Antibody variants against a 3-oxoacyl-ACP synthase

The target is 3-oxoacyl-ACP synthase from the Bacillus cereus group: MLEDQNKVNRPILTDDTKERIQRSLQQSLEYNEEVFLSYYRKGYLHHQYITVTSIDPGNKLIHCLDAFNTHTQLKFDELIDIK

The starting antibody Fv has a heavy chain (HC) and a light chain (LC), each numbered sequentially: VH: QVQLVQSGAEVKKPGASVKVSCKASGYSFDFGRMHWVRQAPGQGLEWMGYISTEKGGTSYHQNFKDRVTMTRDTSISTAYMELSRLRSDDTAVYYCARLYFDFDRVTLGTIWGQGTTVTVSS VL: DIVMSQSPSSLSASVGDRVTITCKSSQSVVDSKSGVNQLAWYQQKPGKSPKLLIYWASTLVSGVPDRFSGSGSGTDFTLTISSLQPEDFATYYCQQFLIGRTFGQGTKLEIK

This is the structural model for those sequences.
Amino acid sequence: MLEDQNKVNRPILTDDTKERIQRSLQQSLEYNEEVFLSYYRKGYLHHQYITVTSIDPGNKLIHCLDAFNTHTQLKFDELIDIK
Amino acid sequence: QVQLVQSGAEVKKPGASVKVSCKASGYSFDFGRMHWVRQAPGQGLEWMGYISTEKGGTSYHQNFKDRVTMTRDTSISTAYMELSRLRSDDTAVYYCARLYFDFDRVTLGTIWGQGTTVTVSS
Amino acid sequence: DIVMSQSPSSLSASVGDRVTITCKSSQSVVDSKSGVNQLAWYQQKPGKSPKLLIYWASTLVSGVPDRFSGSGSGTDFTLTISSLQPEDFATYYCQQFLIGRTFGQGTKLEIK
């Protein structure tokens, strides 16, 4: 999961990537299906299968369950990609 | 920009069938669920079912399962709802609707078609 | 089916009033895995399609005024309008989406 010891810069999202994220979040919400999510946090890229359970637009948060049904939260500005 | 445009009003006799279309524009039709909801004059909203636009799988409310067929044609971004063996109490406005998520604006909402009035009378 | 019962069926109120509409489900609408209430509130004006106001019982849809709020959990839910405005006169529906979709019968809010 962790990269070697090196931090990376936050990736810049293309319009194509933003559209893919939009579609995948909607699919996960509607079907309760896992998606493969990439996010940037504290200088590292992370990759995880998650299911989106709800969205909090006011706080710009995404509520998720991981493969072990553990609750996790992601900020919208942490999202890099979803497949 | 994101729209659902439905076919026009229909007048039918009891026993006939009606097929209502719902054309999507401004977003990918291939993902998500298209729901169908009807509303009889002066009455509340009644959920009829949905179709998964990608896979074509359907889920129908029990009240309609023997008379409703939902289909789609992804090549023209259009969903269809067909109701057979029409009765006078099927007179209603029929809506297509779906969940809409806008990642850039961080918004979740619904998009509804304009509605199709179906009148069933002798 | 999960039956959704709204109260009241109709009410009259004045601009500036605080309005409360309740919705009860015949069984819990909480998704057992996530703990999230699968309940929405819609507004519908005559001749128009419904408009989503609140999702997951209390999450306000962007662009919906702050005077709208939702609360409750499990089987008992409330939509509150803190200070009624002229544009708020409409019919309001709750909807569960845990098992299929079921709307409440609606609450018609009229100007006094």

All structures and effects on binding described here come from computation rather than experiment.

Q: What happens when the starting design receives HC F31Y + L99S + D102Y, in the CDR-H1 and CDR-H3 loops?

A: Predicted binding is weaker, so the starting design remains the reference, the best design so far. In it, HC F31 rests against target R23, HC L99 lies against target E30 and hydrogen bonds through its backbone to target Q26, and HC D102 grazes target Q22. The variant cannot be placed reliably on the target. Serine may be too small to replace leucine's packing, but the three effects cannot be separated.

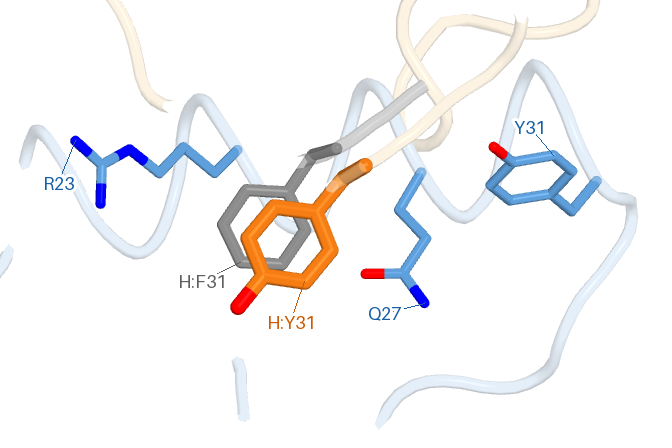
HC F31Y is overlaid on the reference pose near target R23, Q27 and Y31, with the old side chain gray, the new one orange and target residues blue. Dashes in these pictures mark polar contacts in a single prediction; the text goes by what most predictions agree on, which may be fewer bonds.

Q: How does HC E54S, in CDR-H2, compare with the reference?

A: It is predicted to strengthen binding, and this variant becomes the reference. The glutamate only brushes target Q27, and the serine only brushes target Y31. Such faint contacts do not explain the gain, though a shorter side chain may be easier to accommodate at this edge of the interface.

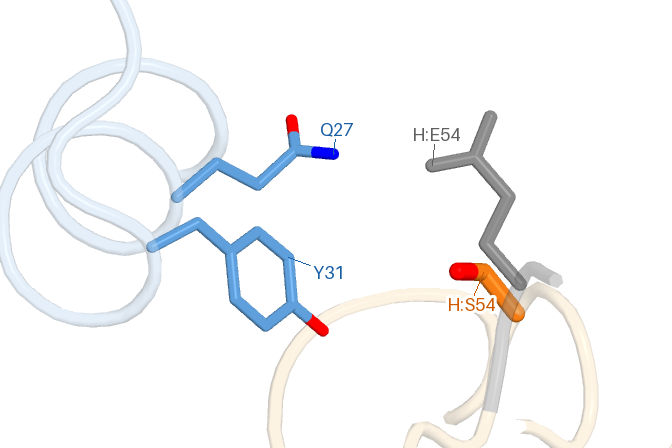
HC E54S is shown with target Q27 and Y31.

Q: With HC S54 in place, what does HC D30W do in CDR-H1?

A: Predicted binding is much weaker, and the mutation is dropped. HC D30 forms a salt bridge with target R23, whereas the variant has no dependable binding pose. Tryptophan removes the negative charge and adds a bulky ring, so the lost charge pair, crowding or both are likely causes.

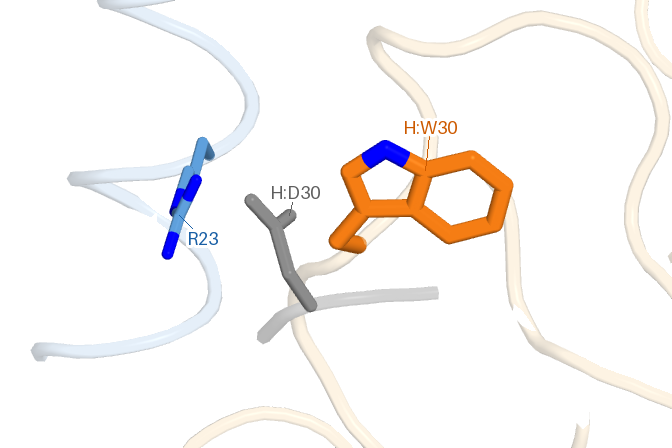
HC D30W is shown beside target R23.

Q: What is the effect of HC F101Y, in CDR-H3?

A: It is predicted to be very harmful, so the reference stands. HC F101 nestles against target Q22, L25, I55 and F76, and its backbone hydrogen bonds to that same glutamine. Tyrosine adds only a hydroxyl, yet the variant's placement becomes uncertain. This largely hydrophobic patch probably has little room for the extra oxygen, or no partner to repay the cost of taking it out of water.

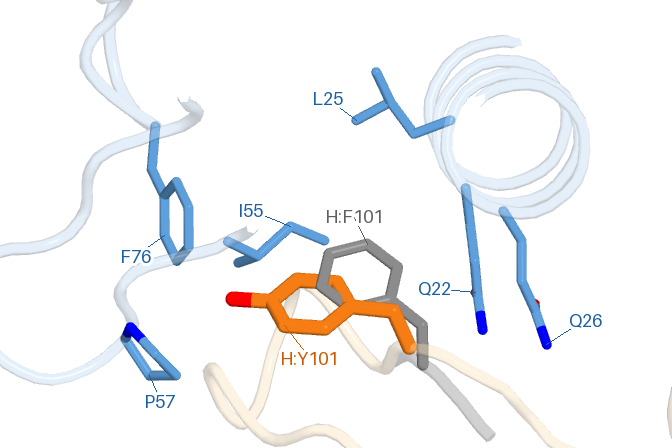
HC F101Y is shown among target Q22, L25, Q26, I55, P57 and F76.

Q: How does the design respond to HC L99I, also in CDR-H3?

A: The mutation is predicted to weaken binding greatly and is not kept. HC L99 contacts target E30 and makes a backbone hydrogen bond to target Q26, but no reliable contacts can be assigned to the isoleucine. The two residues are equal in size, which points to shape: isoleucine branches next to the backbone and may disturb the way the loop meets the target helix.

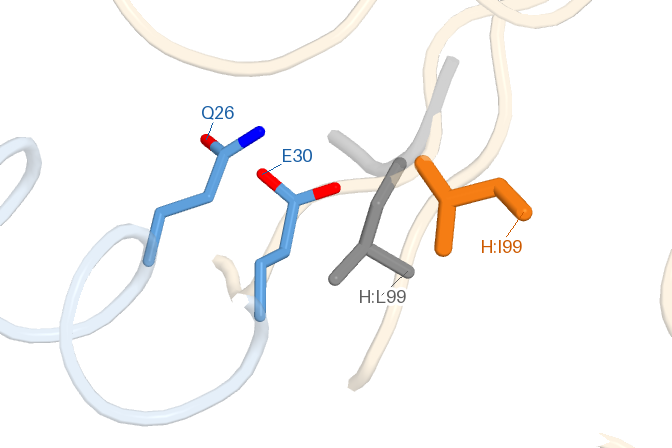
HC L99I is overlaid on the reference pose beside target Q26 and E30.

Q: What follows from HC G32K + HC F101E + LC S62T, spread over CDR-H1, CDR-H3 and CDR-L2?

A: Predicted binding is far weaker, and the reference is unchanged. Beforehand, the backbone of HC G32 hydrogen bonds to target Y31, HC F101 occupies the patch around target L25, I55 and F76, and LC S62 skims target P57. Afterward, no clear pose emerges. A charge in the hydrophobic patch and a long lysine in place of glycine are both plausible liabilities, though neither is tested alone.

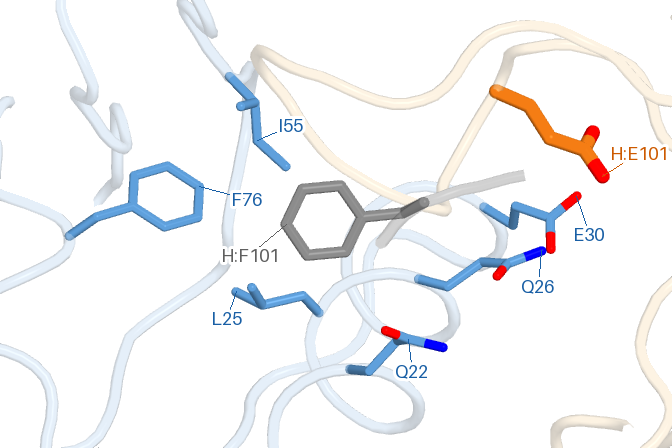
HC F101E is overlaid on the reference pose among target Q22, L25, Q26, E30, I55 and F76.

Q: How does HC F31Y + F101L + R105S, in CDR-H1 and CDR-H3, fare?

A: Predicted binding is much stronger, and all three mutations join HC E54S in the new reference. HC Y31 keeps the phenylalanine's contacts with target R23 and Q26 and also reaches target Q27. HC L101 stays against target L25 and I55 and gains target Q26, while giving up the packing with target Q22 and F76 and the backbone hydrogen bond to Q22. Neither arginine nor serine at HC 105 makes a lasting target contact.

Leucine may fit the hydrophobic patch more comfortably than a rigid ring, tyrosine may suit its polar neighbors, and serine could affect the loop indirectly. Because the mutations arrive together, none can take the credit alone.

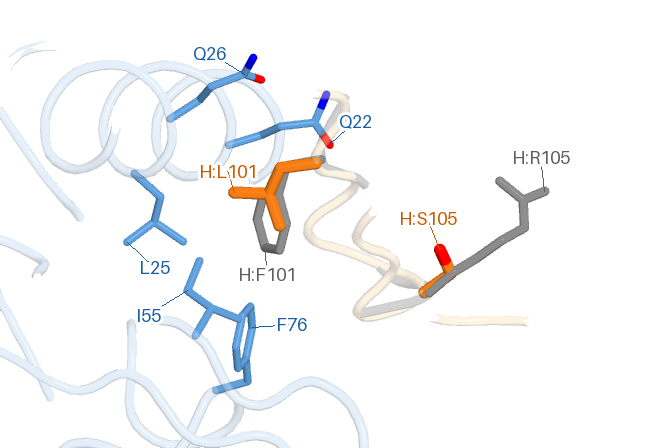
HC F101L + R105S is shown with target Q22, L25, Q26, I55 and F76.

Q: What does HC D30S + G32A + F103G, in the same two loops, do to this reference?

A: It is predicted to weaken binding sharply and is set aside. In the reference, HC D30 pairs with target R23 and the HC G32 backbone bonds to target Y31. HC F103 sits among target L13, K18, I21, Q22, F76 and L79, with a backbone hydrogen bond to Q22. The variant yields no trustworthy pose. Glycine would leave that mostly hydrophobic pocket empty and loosen the loop, although the missing salt bridge and the added methyl at HC 32 may also contribute.

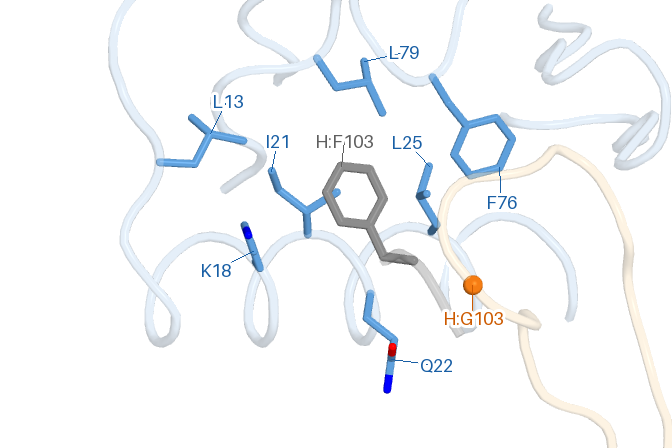
HC F103G is overlaid on the reference pose among target L13, K18, I21, Q22, L25, F76 and L79.

Q: What is the outcome of HC T110I, in CDR-H3?

A: It is predicted to be harmless but no real help, so the reference keeps threonine. Neither residue contacts the target consistently, which probably explains why exchanging a polar side chain for a hydrophobic one matters so little.

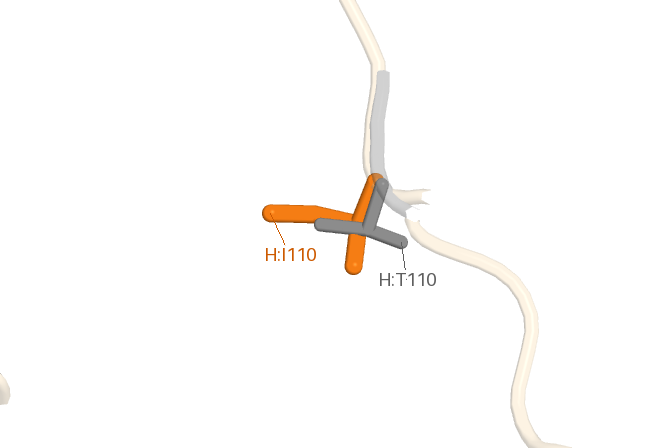
HC T110I is shown with no target residue close enough to be drawn.

Q: How does HC R33L + T53L + D102L, one leucine in each HC CDR, compare?

A: This combination is predicted to be very harmful and is not carried forward. HC R33 hydrogen bonds to the backbone of target E30 and lies against target E30 and Y31. HC T53 has no persistent target contact, and HC D102 only just reaches target Q22. The variant's own contacts are uncertain. Losing the arginine is the most direct suspect, since a leucine side chain cannot donate a hydrogen bond, but the other mutations could alter loop shape.

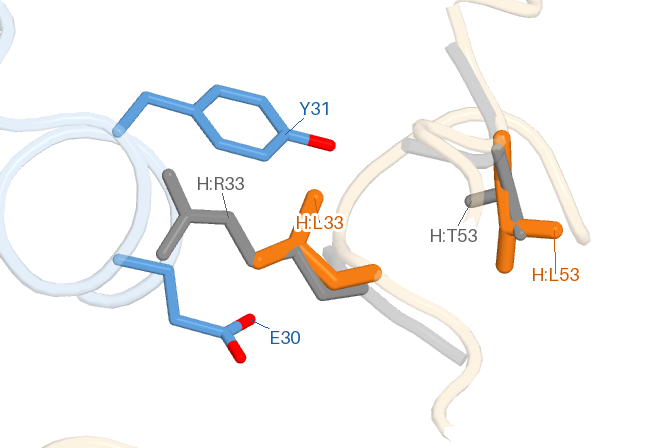
HC R33L + T53L is overlaid on the reference pose near target E30 and Y31.

Q: What happens with HC R33S + HC L99I + LC K33L, in CDR-H1, CDR-H3 and CDR-L1?

A: Predicted binding is much weaker, so the reference holds. HC R33 and HC L99 both engage target E30 in the reference, while LC K33 leans on target L65. The variant has no well-defined placement. HC L99I is already predicted to be very harmful alone and could account for the result, so little can be concluded about the other two mutations.

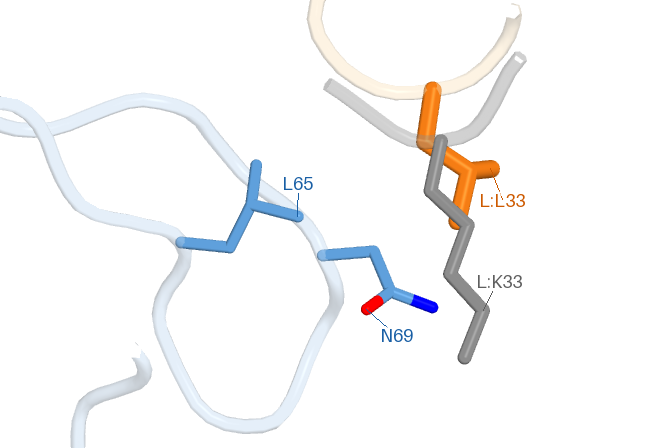
LC K33L is overlaid on the reference pose near target L65 and N69.

Q: What is the effect of HC Y31S + HC R33W + LC V36L, in CDR-H1 and CDR-L1?

A: The set is predicted to weaken binding greatly and is discarded. HC Y31 spans target R23, Q26 and Q27, HC R33 holds target E30 and Y31, and LC V36 makes only glancing contact with target T53 and S54. The variant cannot be positioned with confidence. Serine would cover less of the helix, and tryptophan is unlikely to reproduce arginine's flexible reach, but each mutation's share is unknown.

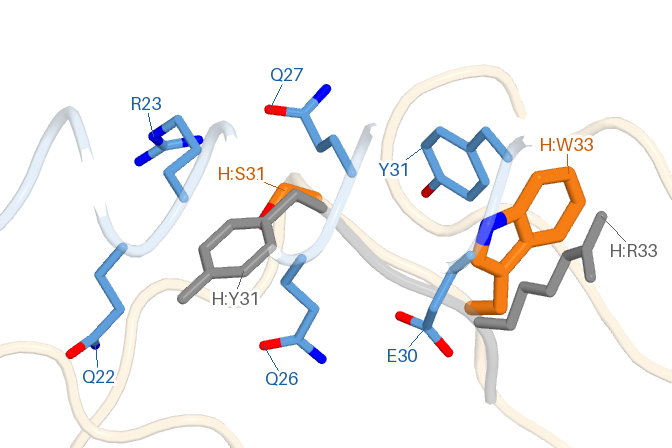
HC Y31S + R33W is overlaid on the reference pose with target Q22, R23, Q26, Q27, E30 and Y31.

Q: How does HC Y31I, in CDR-H1, fare on its own?

A: Predicted binding is about the same, and the reference retains tyrosine. Isoleucine covers the same target residues, R23, Q26 and Q27. Elsewhere, HC L108 gains contact with target P57, and HC R33 loses its packing against target E30. This suggests that HC 31 can do its job with a sizeable side chain that has neither a ring nor a hydroxyl.

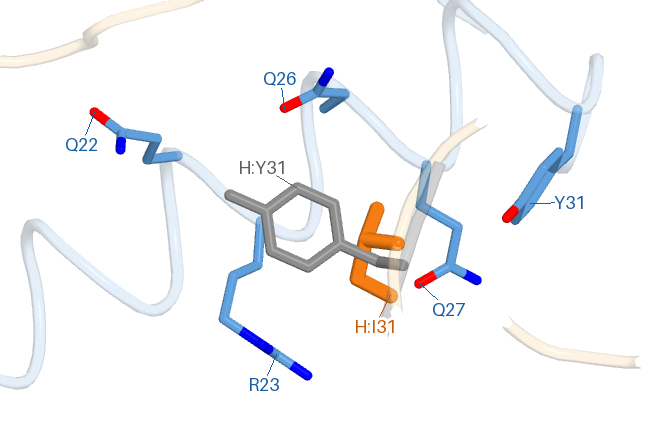
HC Y31I is shown with target Q22, R23, Q26, Q27 and Y31.

Q: What comes of HC S54D + HC K55D + LC L60R, in CDR-H2 and CDR-L2?

A: Together they are predicted to be harmless, with no clear gain, so the reference stays. Where HC S54 merely brushes target Y31, aspartate presses against it and forms a hydrogen bond. However, HC S52 loses its own bond to that tyrosine, so one interaction may simply replace another. HC K55D removes a faint contact with target E33, and LC 60 skims target P57 as either leucine or arginine.

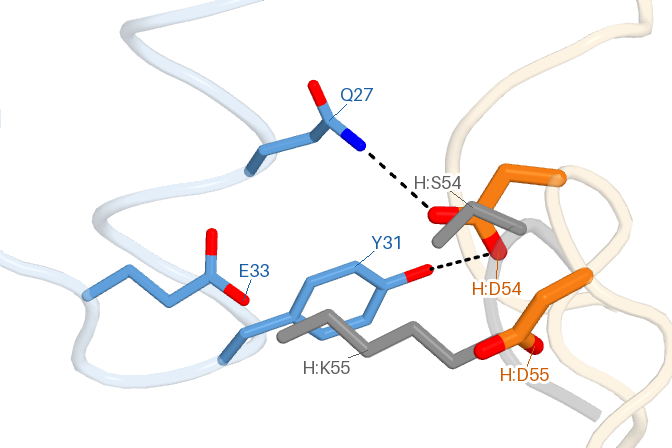
HC S54D + K55D is shown near target Q27, Y31 and E33.

Q: What does HC L101T do in CDR-H3?

A: It is predicted to be very harmful, and leucine is retained. HC L101 fits against target L25, Q26 and I55, whereas the threonine variant finds no reliable pose. Being shorter, polar and branched near the backbone, threonine probably leaves the hydrophobic patch poorly filled.

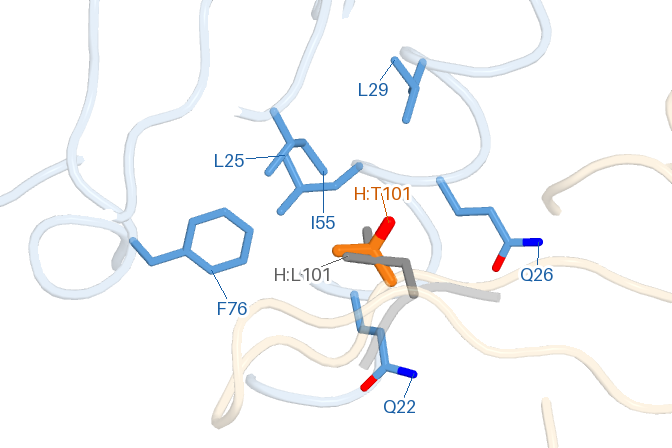
HC L101T is shown among target Q22, L25, Q26, L29, I55 and F76.

The best design overall carries HC F31Y + E54S + F101L + R105S, and its predicted binding is much stronger than that of the starting design. Its interface is modelled with confidence, and its sequence is: VH: QVQLVQSGAEVKKPGASVKVSCKASGYSFDYGRMHWVRQAPGQGLEWMGYISTSKGGTSYHQNFKDRVTMTRDTSISTAYMELSRLRSDDTAVYYCARLYLDFDSVTLGTIWGQGTTVTVSS VL: DIVMSQSPSSLSASVGDRVTITCKSSQSVVDSKSGVNQLAWYQQKPGKSPKLLIYWASTLVSGVPDRFSGSGSGTDFTLTISSLQPEDFATYYCQQFLIGRTFGQGTKLEIK

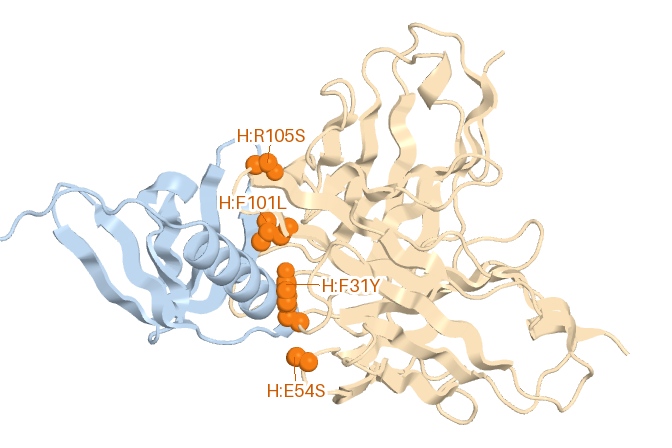
The whole final complex is shown with the target pale blue, the binder pale orange and the side chains that differ from the start as orange spheres.

Against this target, the predictions favor hydrophobic CDR-H3 side chains of closely matched shape. The best design has leucine at HC 99 against target E30, leucine at HC 101 against target L25 and I55, and phenylalanine at HC 103 in the pocket lined by target L13, I21, F76 and L79. In CDR-H1, they favor aspartate at HC 30 for target R23 and a sizeable residue such as tyrosine or isoleucine at HC 31. HC G32 and R33 also appear worth keeping, although they, like HC F103, are changed only in combinations. At HC 54, serine is preferred to glutamate, and aspartate is tolerated in the one combination tried.

The modelled interface also includes HC D104 paired with target K18, HC S52 bonded to target Y31, HC V106 against target P57, K60 and F76, and LC W56 against target L29, S54 and I55, though no variant tests these positions. The predictions argue against isoleucine at HC 99, polar or charged groups at HC 101, tryptophan at HC 30, and combinations that remove HC R33 or HC F103.